Changes to an antibody Fv modelled against a YugN-like family protein

The target is a YugN-like family protein from Bacillales: MKFEQFGIENKEMKFGLLETIMAHHRFVREGQWDYERAMYDMKYEKQSTGEVFYLRIPVYAIQGEIEDRQAVVRMLTPLLGKHYYPHGVEYDEEFPPEIVKDCERRLTALLETLEK

The starting Fv, numbered sequentially along each chain, is: VH: QVQLQQSDAELVKPGASVKISCKASGYTFPGRLVHWAKQKPEQGLEWIGYINTKNGFTKYNEKFKGKATLTADKSSSTAYMQLNSLTSEDSAVYFCKRGTFDHWGQGTTLTVSS VL: DIQMTQSPASLSVSVGETVTITCRASENVDPLLAWYQQKQGKSPQLLVYAADDLADGVPSRFSGSGSGTQYSLKINSLQSEDFGSYYCQHSVEGPWTFGGGTRLEIK

The predicted pose of the binder on its target:
Amino acid sequence: MKFEQFGIENKEMKFGLLETIMAHHRFVREGQWDYERAMYDMKYEKQSTGEVFYLRIPVYAIQGEIEDRQAVVRMLTPLLGKHYYPHGVEYDEEFPPEIVKDCERRLTALLETLEK
Amino acid sequence: QVQLQQSDAELVKPGASVKISCKASGYTFPGRLVHWAKQKPEQGLEWIGYINTKNGFTKYNEKFKGKATLTADKSSSTAYMQLNSLTSEDSAVYFCKRGTFDHWGQGTTLTVSS
Amino acid sequence: DIQMTQSPASLSVSVGETVTITCRASENVDPLLAWYQQKQGKSPQLLVYAADDLADGVPSRFSGSGSGTQYSLKINSLQSEDFGSYYCQHSVEGPWTFGGGTRLEIK
Repeated sequence: MKFEQFGIENKEMKFGLLETIMAHHRFVREGQWDYERAMYDMKYEKQSTGEVFYLRIPVYAIQGEIEDRQAVVRMLTPLLGKHYYPHGVEYDEEFPPEIVKDCERRLTALLETLEK
Repeated sequence: QVQLQQSDAELVKPGASVKISCKASGYTFPGRLVHWAKQKPEQGLEWIGYINTKNGFTKYNEKFKGKATLTADKSSSTAYMQLNSLTSEDSAVYFCKRGTFDHWGQGTTLTVSS
Repeated sequence: DIQMTQSPASLSVSVGETVTITCRASENVDPLLAWYQQKQGKSPQLLVYAADDLADGVPSRFSGSGSGTQYSLKINSLQSEDFGSYYCQHSVEGPWTFGGGTRLEIK
């Protein structure tokens, strides 16, 4: 599912600042990136079912390269997906309402920091 | 160039209401937060609240709940702050501000006088 | 609520001097602290964000520093256009409180 309602898409900032803000909001940037792209993830794991979900925020370098704190990045639309081993993450599904609500709460808090 | 143009100064009586406007230009208005702040000469700056101009969500400083109401009109690219039940304590300069990269309106002076 | 304690409240200095203004938060705000300049009759303008990053167009004589609960704004070789009021603000969580301000005056 996509979270288009928050207005996070197309926000631009220095990569160093974004790294700090995303870490503060407990997003993790995994090693799946290149010089032009990065992904910030929040993992949800349902203990009762073993189901795994990711709230994902993709970013793209528009000036400079990822890892350079002075690079300028653009944020893309946040996504919620369900992890299916070994197929990856699927976004076109119904998600547990409690996870959707928590994603909305976290994205609201993130936006507040991005646009203080 | 980004601009936030606020409505003119207001002189009002206690107990009245006022609606201050903040017209945005030079950027895509829906999708930004618009913050509001109050400034009295001796008391500095106070954050009032924000509105998310994309979805209409509002958040208020507890001190201003019931005093301030924030709205936005996407079609006119304008944010509004209504202040209710005015008293002399509401006399101040009020600013609107866009988040990210710090664009402020010019301020609107409110004088509440009997 | 996070309280912001700013000092000094006012400072009288000459052009060319170096000035340091401090801001103390009641809780850890690292690094989500900003500094604003406000000239009389004008709106505030951002000088520093994220504790030590200069906003675009801000002269290099301005610098921010600090971590945790203690932050400073330094102005080297003060110019006549630098007189006015200075405010810190955190951006951790609402309410986003400001420091009480520092008025910088010509000696």

Structures and effects on binding are all computed, reflecting how a structure prediction model rates each interface, and none is measured.

The first mutant changes L: leucine 32 to phenylalanine and L: valine 92 to tyrosine (H: and L: mark the heavy and light chains; unprefixed residues are the target's). It ranks about level with the starting design, which remains the template, the best design so far. L:Phe32 keeps the leucine's contacts with His24 and Thr113 and adds Ile21 and Lys116, while L:Tyr92 rests against His24, which the valine only grazed. Both rings fit, but the extra contact brings no predicted gain.

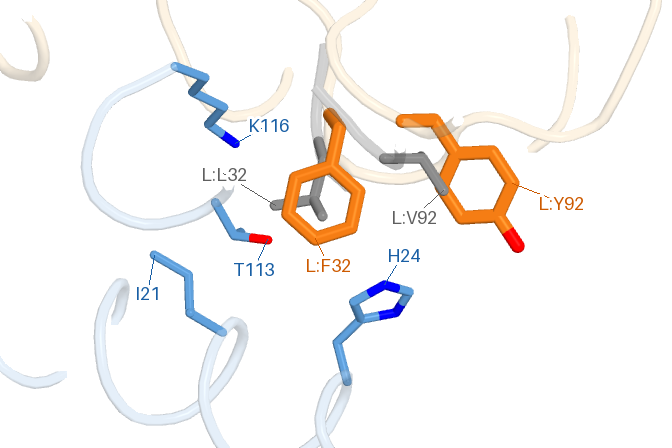
L: leucine 32 to phenylalanine and L: valine 92 to tyrosine near Ile21, His24, Thr113 and Lys116, with old side chains gray, new ones orange and target residues blue. The close-ups each come from a single predicted structure, whose polar contacts are dashed; the text goes by what most predictions agree on, which may be fewer bonds.

Changing H: asparagine 52 to leucine makes the modelled interaction far weaker. In the template, this CDR-H2 asparagine hydrogen bonds to the backbone of Phe6, in a loop near the target's N-terminus. Leucine is similar in size but has no polar group to make that bond, which may be why the mutant cannot be placed reliably.

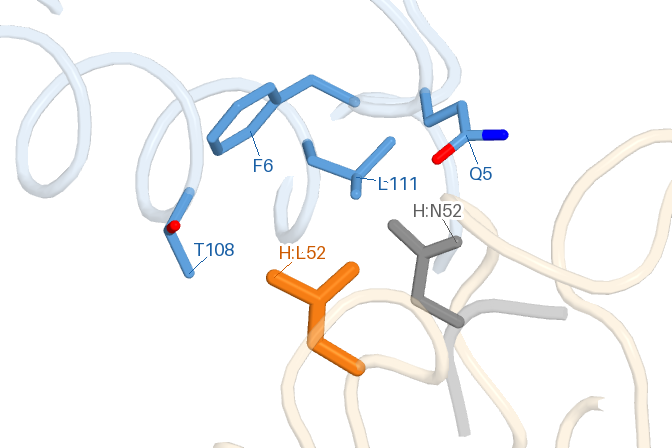
H: asparagine 52 to leucine, with Gln5, Phe6, Thr108 and Leu111.

With H: glycine 31 to glutamine, the design ranks worse. The backbone of this CDR-H1 glycine hydrogen bonds to Lys11, on a target strand, and the mutant's binding position is uncertain. Glutamine has the same backbone groups, so the cost may lie in added bulk or a changed loop shape.

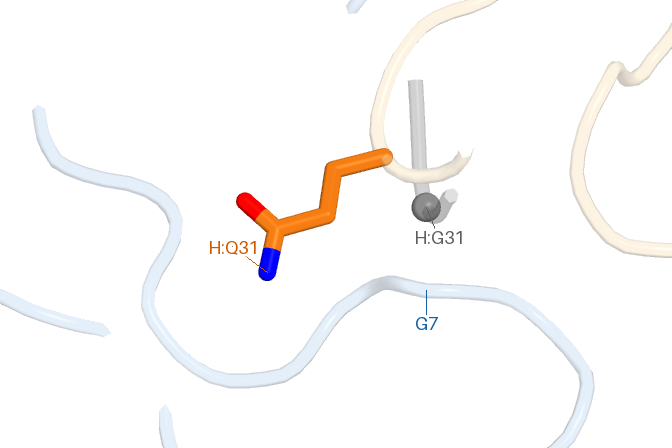
H: glycine 31 to glutamine, with Gly7.

H: lysine 97 to arginine leaves the prediction essentially unchanged, and the template keeps its lysine. Either CDR-H3 side chain hydrogen bonds to the backbone of Lys116, the last residue of the target sequence. Both are long, positive donors, and they appear interchangeable here.

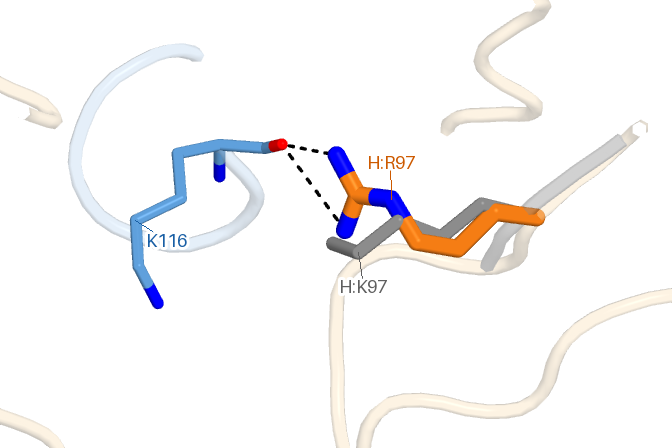
H: lysine 97 to arginine, with Lys116.

A mutant combining H: arginine 32 to aspartate with H: leucine 33 to arginine comes out far behind in the prediction. In the template, H:Arg32 forms a salt bridge with Glu115, while H:Leu33 lies against Leu111 and Glu115 and bonds to the latter through its backbone. The mutant has no dependable placement. Aspartate could repel Glu115, and arginine could suit the greasy Leu111 poorly, but the effects cannot be separated.

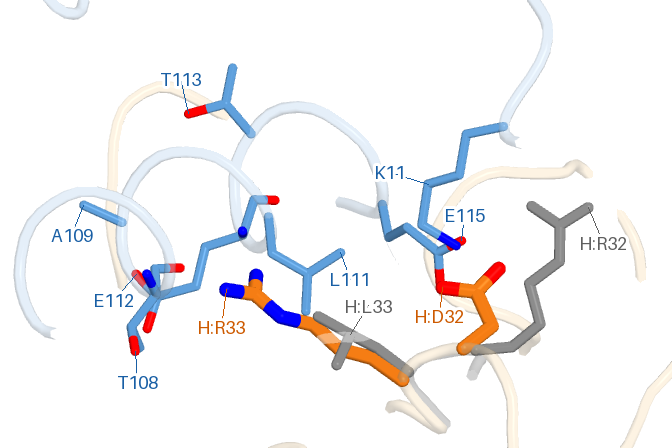
H: arginine 32 to aspartate and H: leucine 33 to arginine, laid onto the template's pose, with Lys11, Thr108, Ala109, Leu111, Glu112, Thr113 and Glu115.

L: proline 31 to isoleucine ranks about the same and is not carried forward. Either CDR-L1 residue sits against Thr20 on a target helix, so one nonpolar contact replaces another. Elsewhere, L:Asp30 gains a hydrogen bond to His24 and L:Asp53 a salt bridge with Arg69, without predicted benefit.

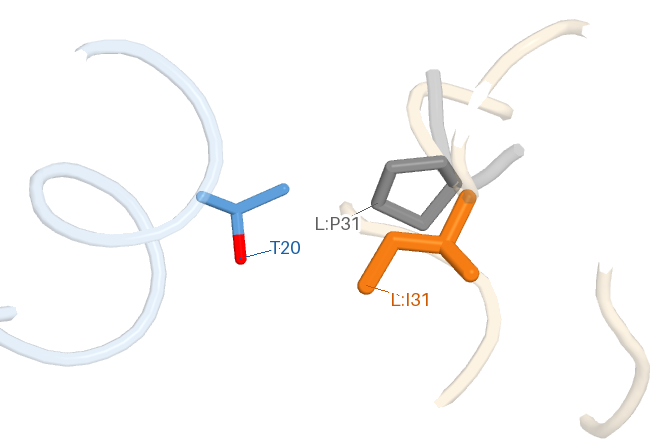
L: proline 31 to isoleucine, with Thr20.

The modelled interaction gets much weaker when the change is H: glycine 99 to serine. This CDR-H3 glycine only brushes Glu115 and Lys116, yet with serine the complex is no longer predicted with confidence. No lost bond explains this. There may be no room for a side chain, or the short loop may need glycine's backbone freedom.

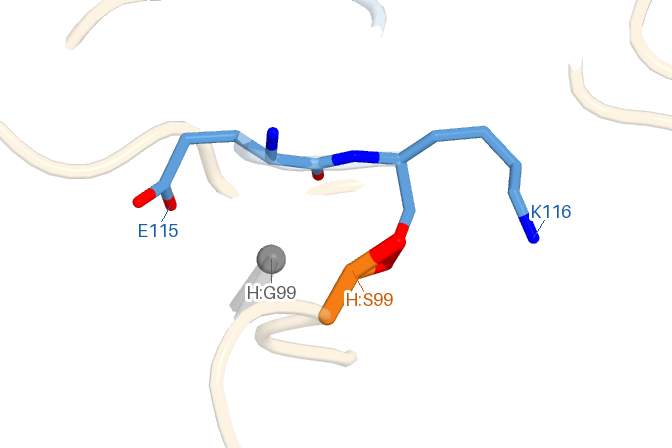
H: glycine 99 to serine, with Glu115 and Lys116.

L: tyrosine 49 to aspartate makes no real difference to the ranking, so the template stands. This framework position trades a ring's contact with Leu17 for a salt bridge with Lys116. Further bridges appear between H:Lys54 and Glu9 and between L:Asp53 and Lys14. The charge pairs may merely offset the lost hydrophobic contact.

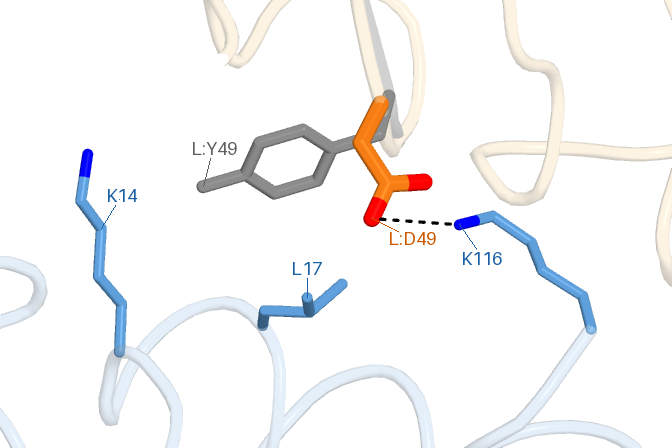
L: tyrosine 49 to aspartate, with Lys14, Leu17 and Lys116.

Pairing H: asparagine 52 to serine with H: lysine 54 to glycine ranks far worse. The template's H:Asn52 bonds to the Phe6 backbone, and H:Lys54 bonds to the Glu4 backbone while lying along Gln5. The mutant's position on the target is unresolved. Serine is polar but perhaps too short, and glycine removes the lysine's reach altogether; either could be responsible.

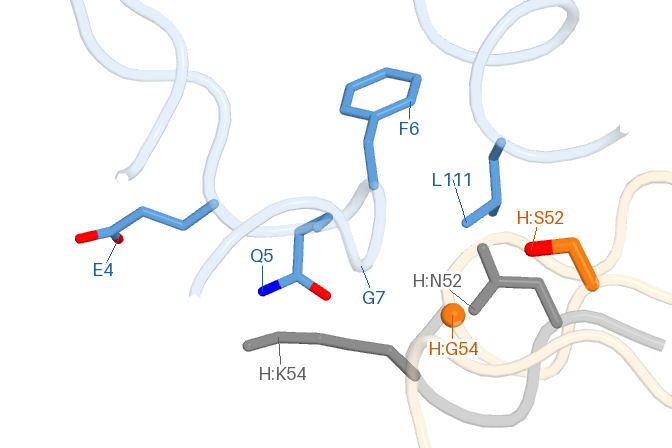
H: asparagine 52 to serine and H: lysine 54 to glycine, with Glu4, Gln5, Phe6, Gly7 and Leu111.

H: asparagine 55 to leucine, made together with L: serine 91 to asparagine, falls far behind in the prediction. H:Asn55 touches Gln5 and hydrogen bonds to its backbone in the template, while L:Ser91 sits against Lys116. No reliable complex emerges for the mutant. Leucine cannot make the amide's bond and the larger L:Asn91 may crowd Lys116, but neither change is tested alone.

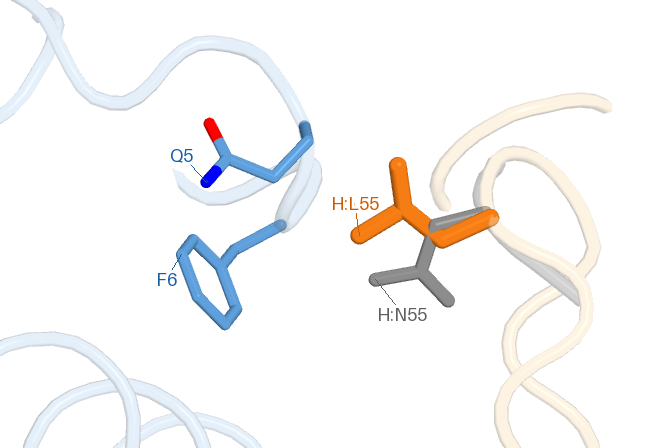
H: asparagine 55 to leucine, laid onto the template's pose, with Gln5 and Phe6.

For H: asparagine 52 to valine, the modelled interaction is far weaker. Like leucine, valine cannot hydrogen bond to the Phe6 backbone, and the docking is again uncertain. Since both a smaller and a similarly sized nonpolar residue fare badly, the amide probably matters more than the space it fills.

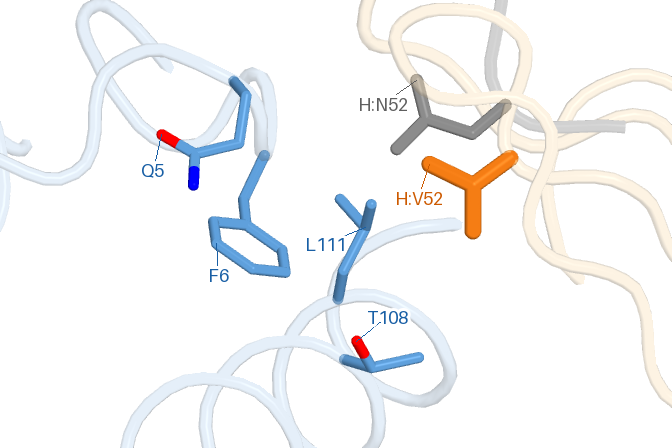
H: asparagine 52 to valine, with Gln5, Phe6, Thr108 and Leu111.

H: arginine 32 to histidine comes out ahead in the prediction and becomes the template. Arginine paired with Glu115 but also held its positive charge near Lys11. Histidine, shorter and mostly neutral, stays against Glu115 and hydrogen bonds to it, so relief of that repulsion plausibly outweighs the lost salt bridge. Elsewhere, L:Asp53 pairs with Arg69, and H:Asn55 no longer lies against Gln5.

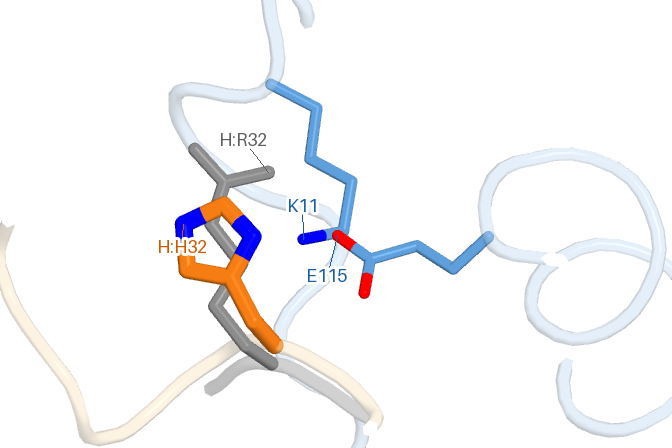
H: arginine 32 to histidine, with Lys11 and Glu115.

On this template, H: asparagine 52 to leucine plus H: threonine 100 to valine ranks far worse. The changes remove the groups that hydrogen bond to the Phe6 backbone and to Glu115, respectively, and the mutant finds no settled position. H:Leu52 was already very costly alone, so this says little about H:Val100.

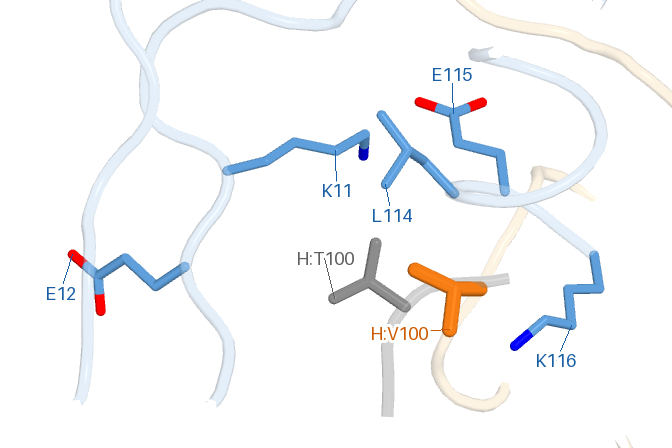
H: threonine 100 to valine, with Lys11, Glu12, Leu114, Glu115 and Lys116.

Combining H: glycine 99 to valine with L: tyrosine 49 to arginine greatly weakens the modelled interaction. The template's glycine skims Glu115 and Lys116 and its tyrosine covers Leu17; the mutant's contacts cannot be trusted. The earlier serine result makes H:Val99 a likely cause, though L:Arg49 might also be repelled by Lys116.

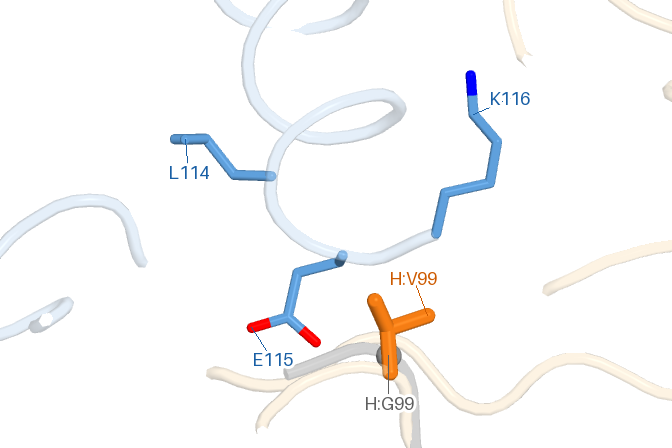
H: glycine 99 to valine, with Leu114, Glu115 and Lys116.

The mutant with H: phenylalanine 57 to leucine and H: threonine 100 to asparagine ranks better, and both changes enter the template. H:Phe57 was by now only grazing Thr108, and the leucine makes no consistent target contact. H:Asn100 stays against Glu115 without the threonine's hydrogen bond. The bond from H:Lys54 to Glu4 and the bridge from L:Asp53 to Arg69 also disappear. The contacts do not explain the gain, and neither change can be credited alone.

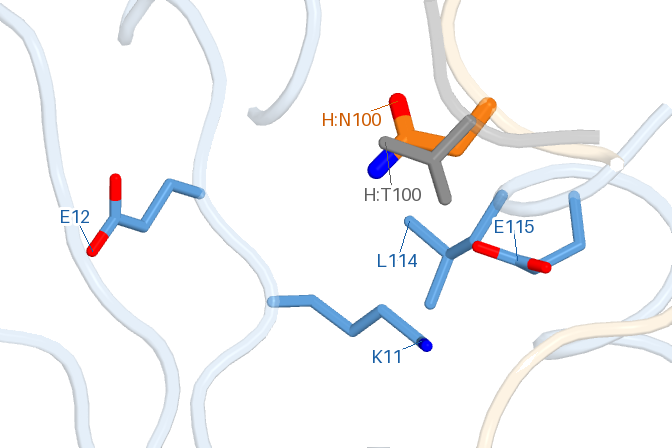
H: threonine 100 to asparagine, with Lys11, Glu12, Leu114 and Glu115.

With L: serine 91 to glycine and L: valine 92 to leucine, the modelled interaction gets stronger, and this CDR-L3 pair is carried forward. Serine pressed against Lys116, whereas glycine only brushes it and Thr113. The longer leucine settles onto His24, which valine hardly reached. More room around Lys116 may help, as may the His24 contact, although L:Tyr92 also reached His24 in a mutant that gained nothing.

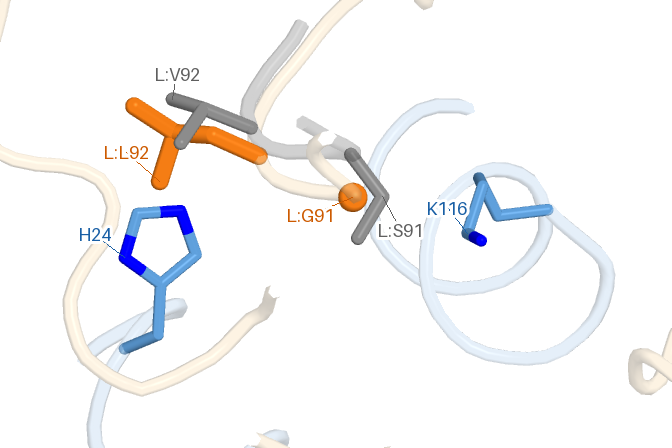
L: serine 91 to glycine and L: valine 92 to leucine, with His24 and Lys116.

L: tryptophan 96 to phenylalanine moves ahead in the prediction and becomes the template. The smaller ring still lies against Glu112 and Lys116. Around it, the backbones of L:Leu92 and L:Gly94 gain hydrogen bonds to Thr113 and Glu112, and L:Leu32 reaches Lys116, while H:Leu33 loses Leu111 and L:Tyr49 loses Leu17. Less bulk seems to let CDR-L3 sit closer to the target's C-terminal helix.

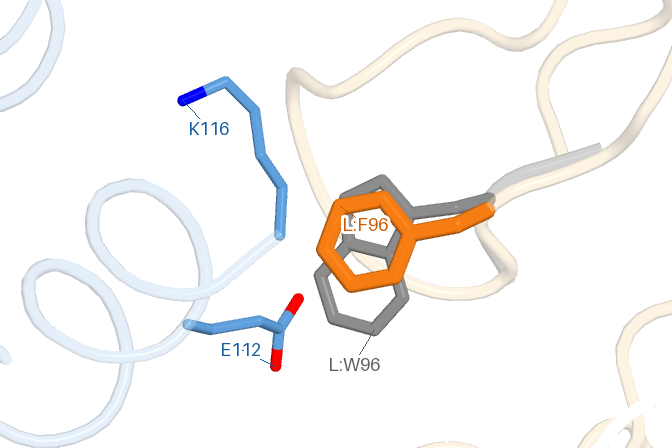
L: tryptophan 96 to phenylalanine, with Glu112 and Lys116.

Changing H: lysine 54 to glutamate ranks far worse, and the template is retained. Lysine lies along Gln5 and Phe6, but glutamate touches only Gln5. H:Asn52 also loses its bond to the Phe6 backbone, although H:Leu33 regains Leu111. A negative charge near Glu4 and Glu9 may push this acidic stretch of the target away from CDR-H2.

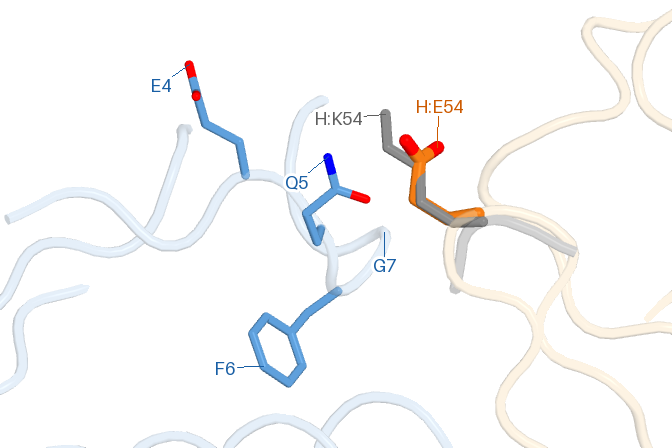
H: lysine 54 to glutamate, with Glu4, Gln5, Phe6 and Gly7.

The best design overall carries H:His32, H:Leu57, H:Asn100, L:Gly91, L:Leu92 and L:Phe96. It ranks far better than the start, and its interface is predicted with confidence.

Its sequence is: VH: QVQLQQSDAELVKPGASVKISCKASGYTFPGHLVHWAKQKPEQGLEWIGYINTKNGLTKYNEKFKGKATLTADKSSSTAYMQLNSLTSEDSAVYFCKRGNFDHWGQGTTLTVSS VL: DIQMTQSPASLSVSVGETVTITCRASENVDPLLAWYQQKQGKSPQLLVYAADDLADGVPSRFSGSGSGTQYSLKINSLQSEDFGSYYCQHGLEGPFTFGGGTRLEIK

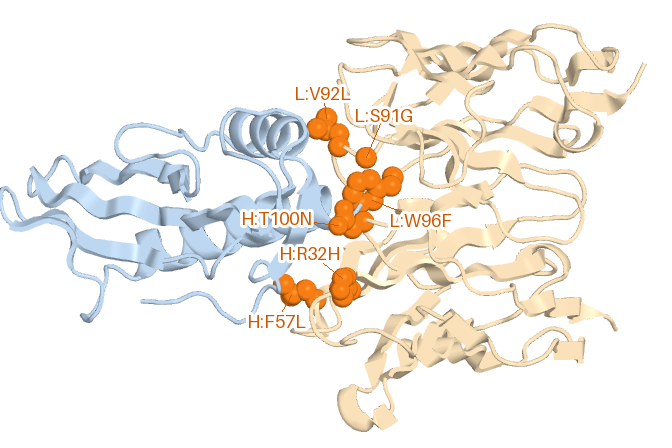
The whole final complex, with the target pale blue, the binder pale orange and side chains that differ from the start as orange spheres.

The predictions favor a binder that encloses the target's C-terminal residues, from Glu112 to Lys116. Glu115 is best met by a mostly neutral hydrogen-bonding residue such as H:His32, which spares Lys11 a positive neighbor, supported by H:Leu33 and H:His35. Glu112 is held by H:Tyr50 and H:Lys59, both left unvaried, and the Lys116 backbone accepts lysine or arginine at H:97. In CDR-L3, phenylalanine is preferred to tryptophan at L:96, alongside the pair L:Gly91 and L:Leu92.

At the target's N-terminal loop, the predictions favor polar side chains that bond to backbone, above all H:Asn52 at Phe6 and probably H:Asn55 at Gln5, with lysine between them at H:54. They argue against nonpolar residues at H:52, glutamate at H:54, and replacing the glycines at H:99 and, less severely, H:31. The light-chain positions facing Leu17, Thr20 and His24 are more tolerant, but added contacts or salt bridges there do not by themselves mean stronger predicted binding.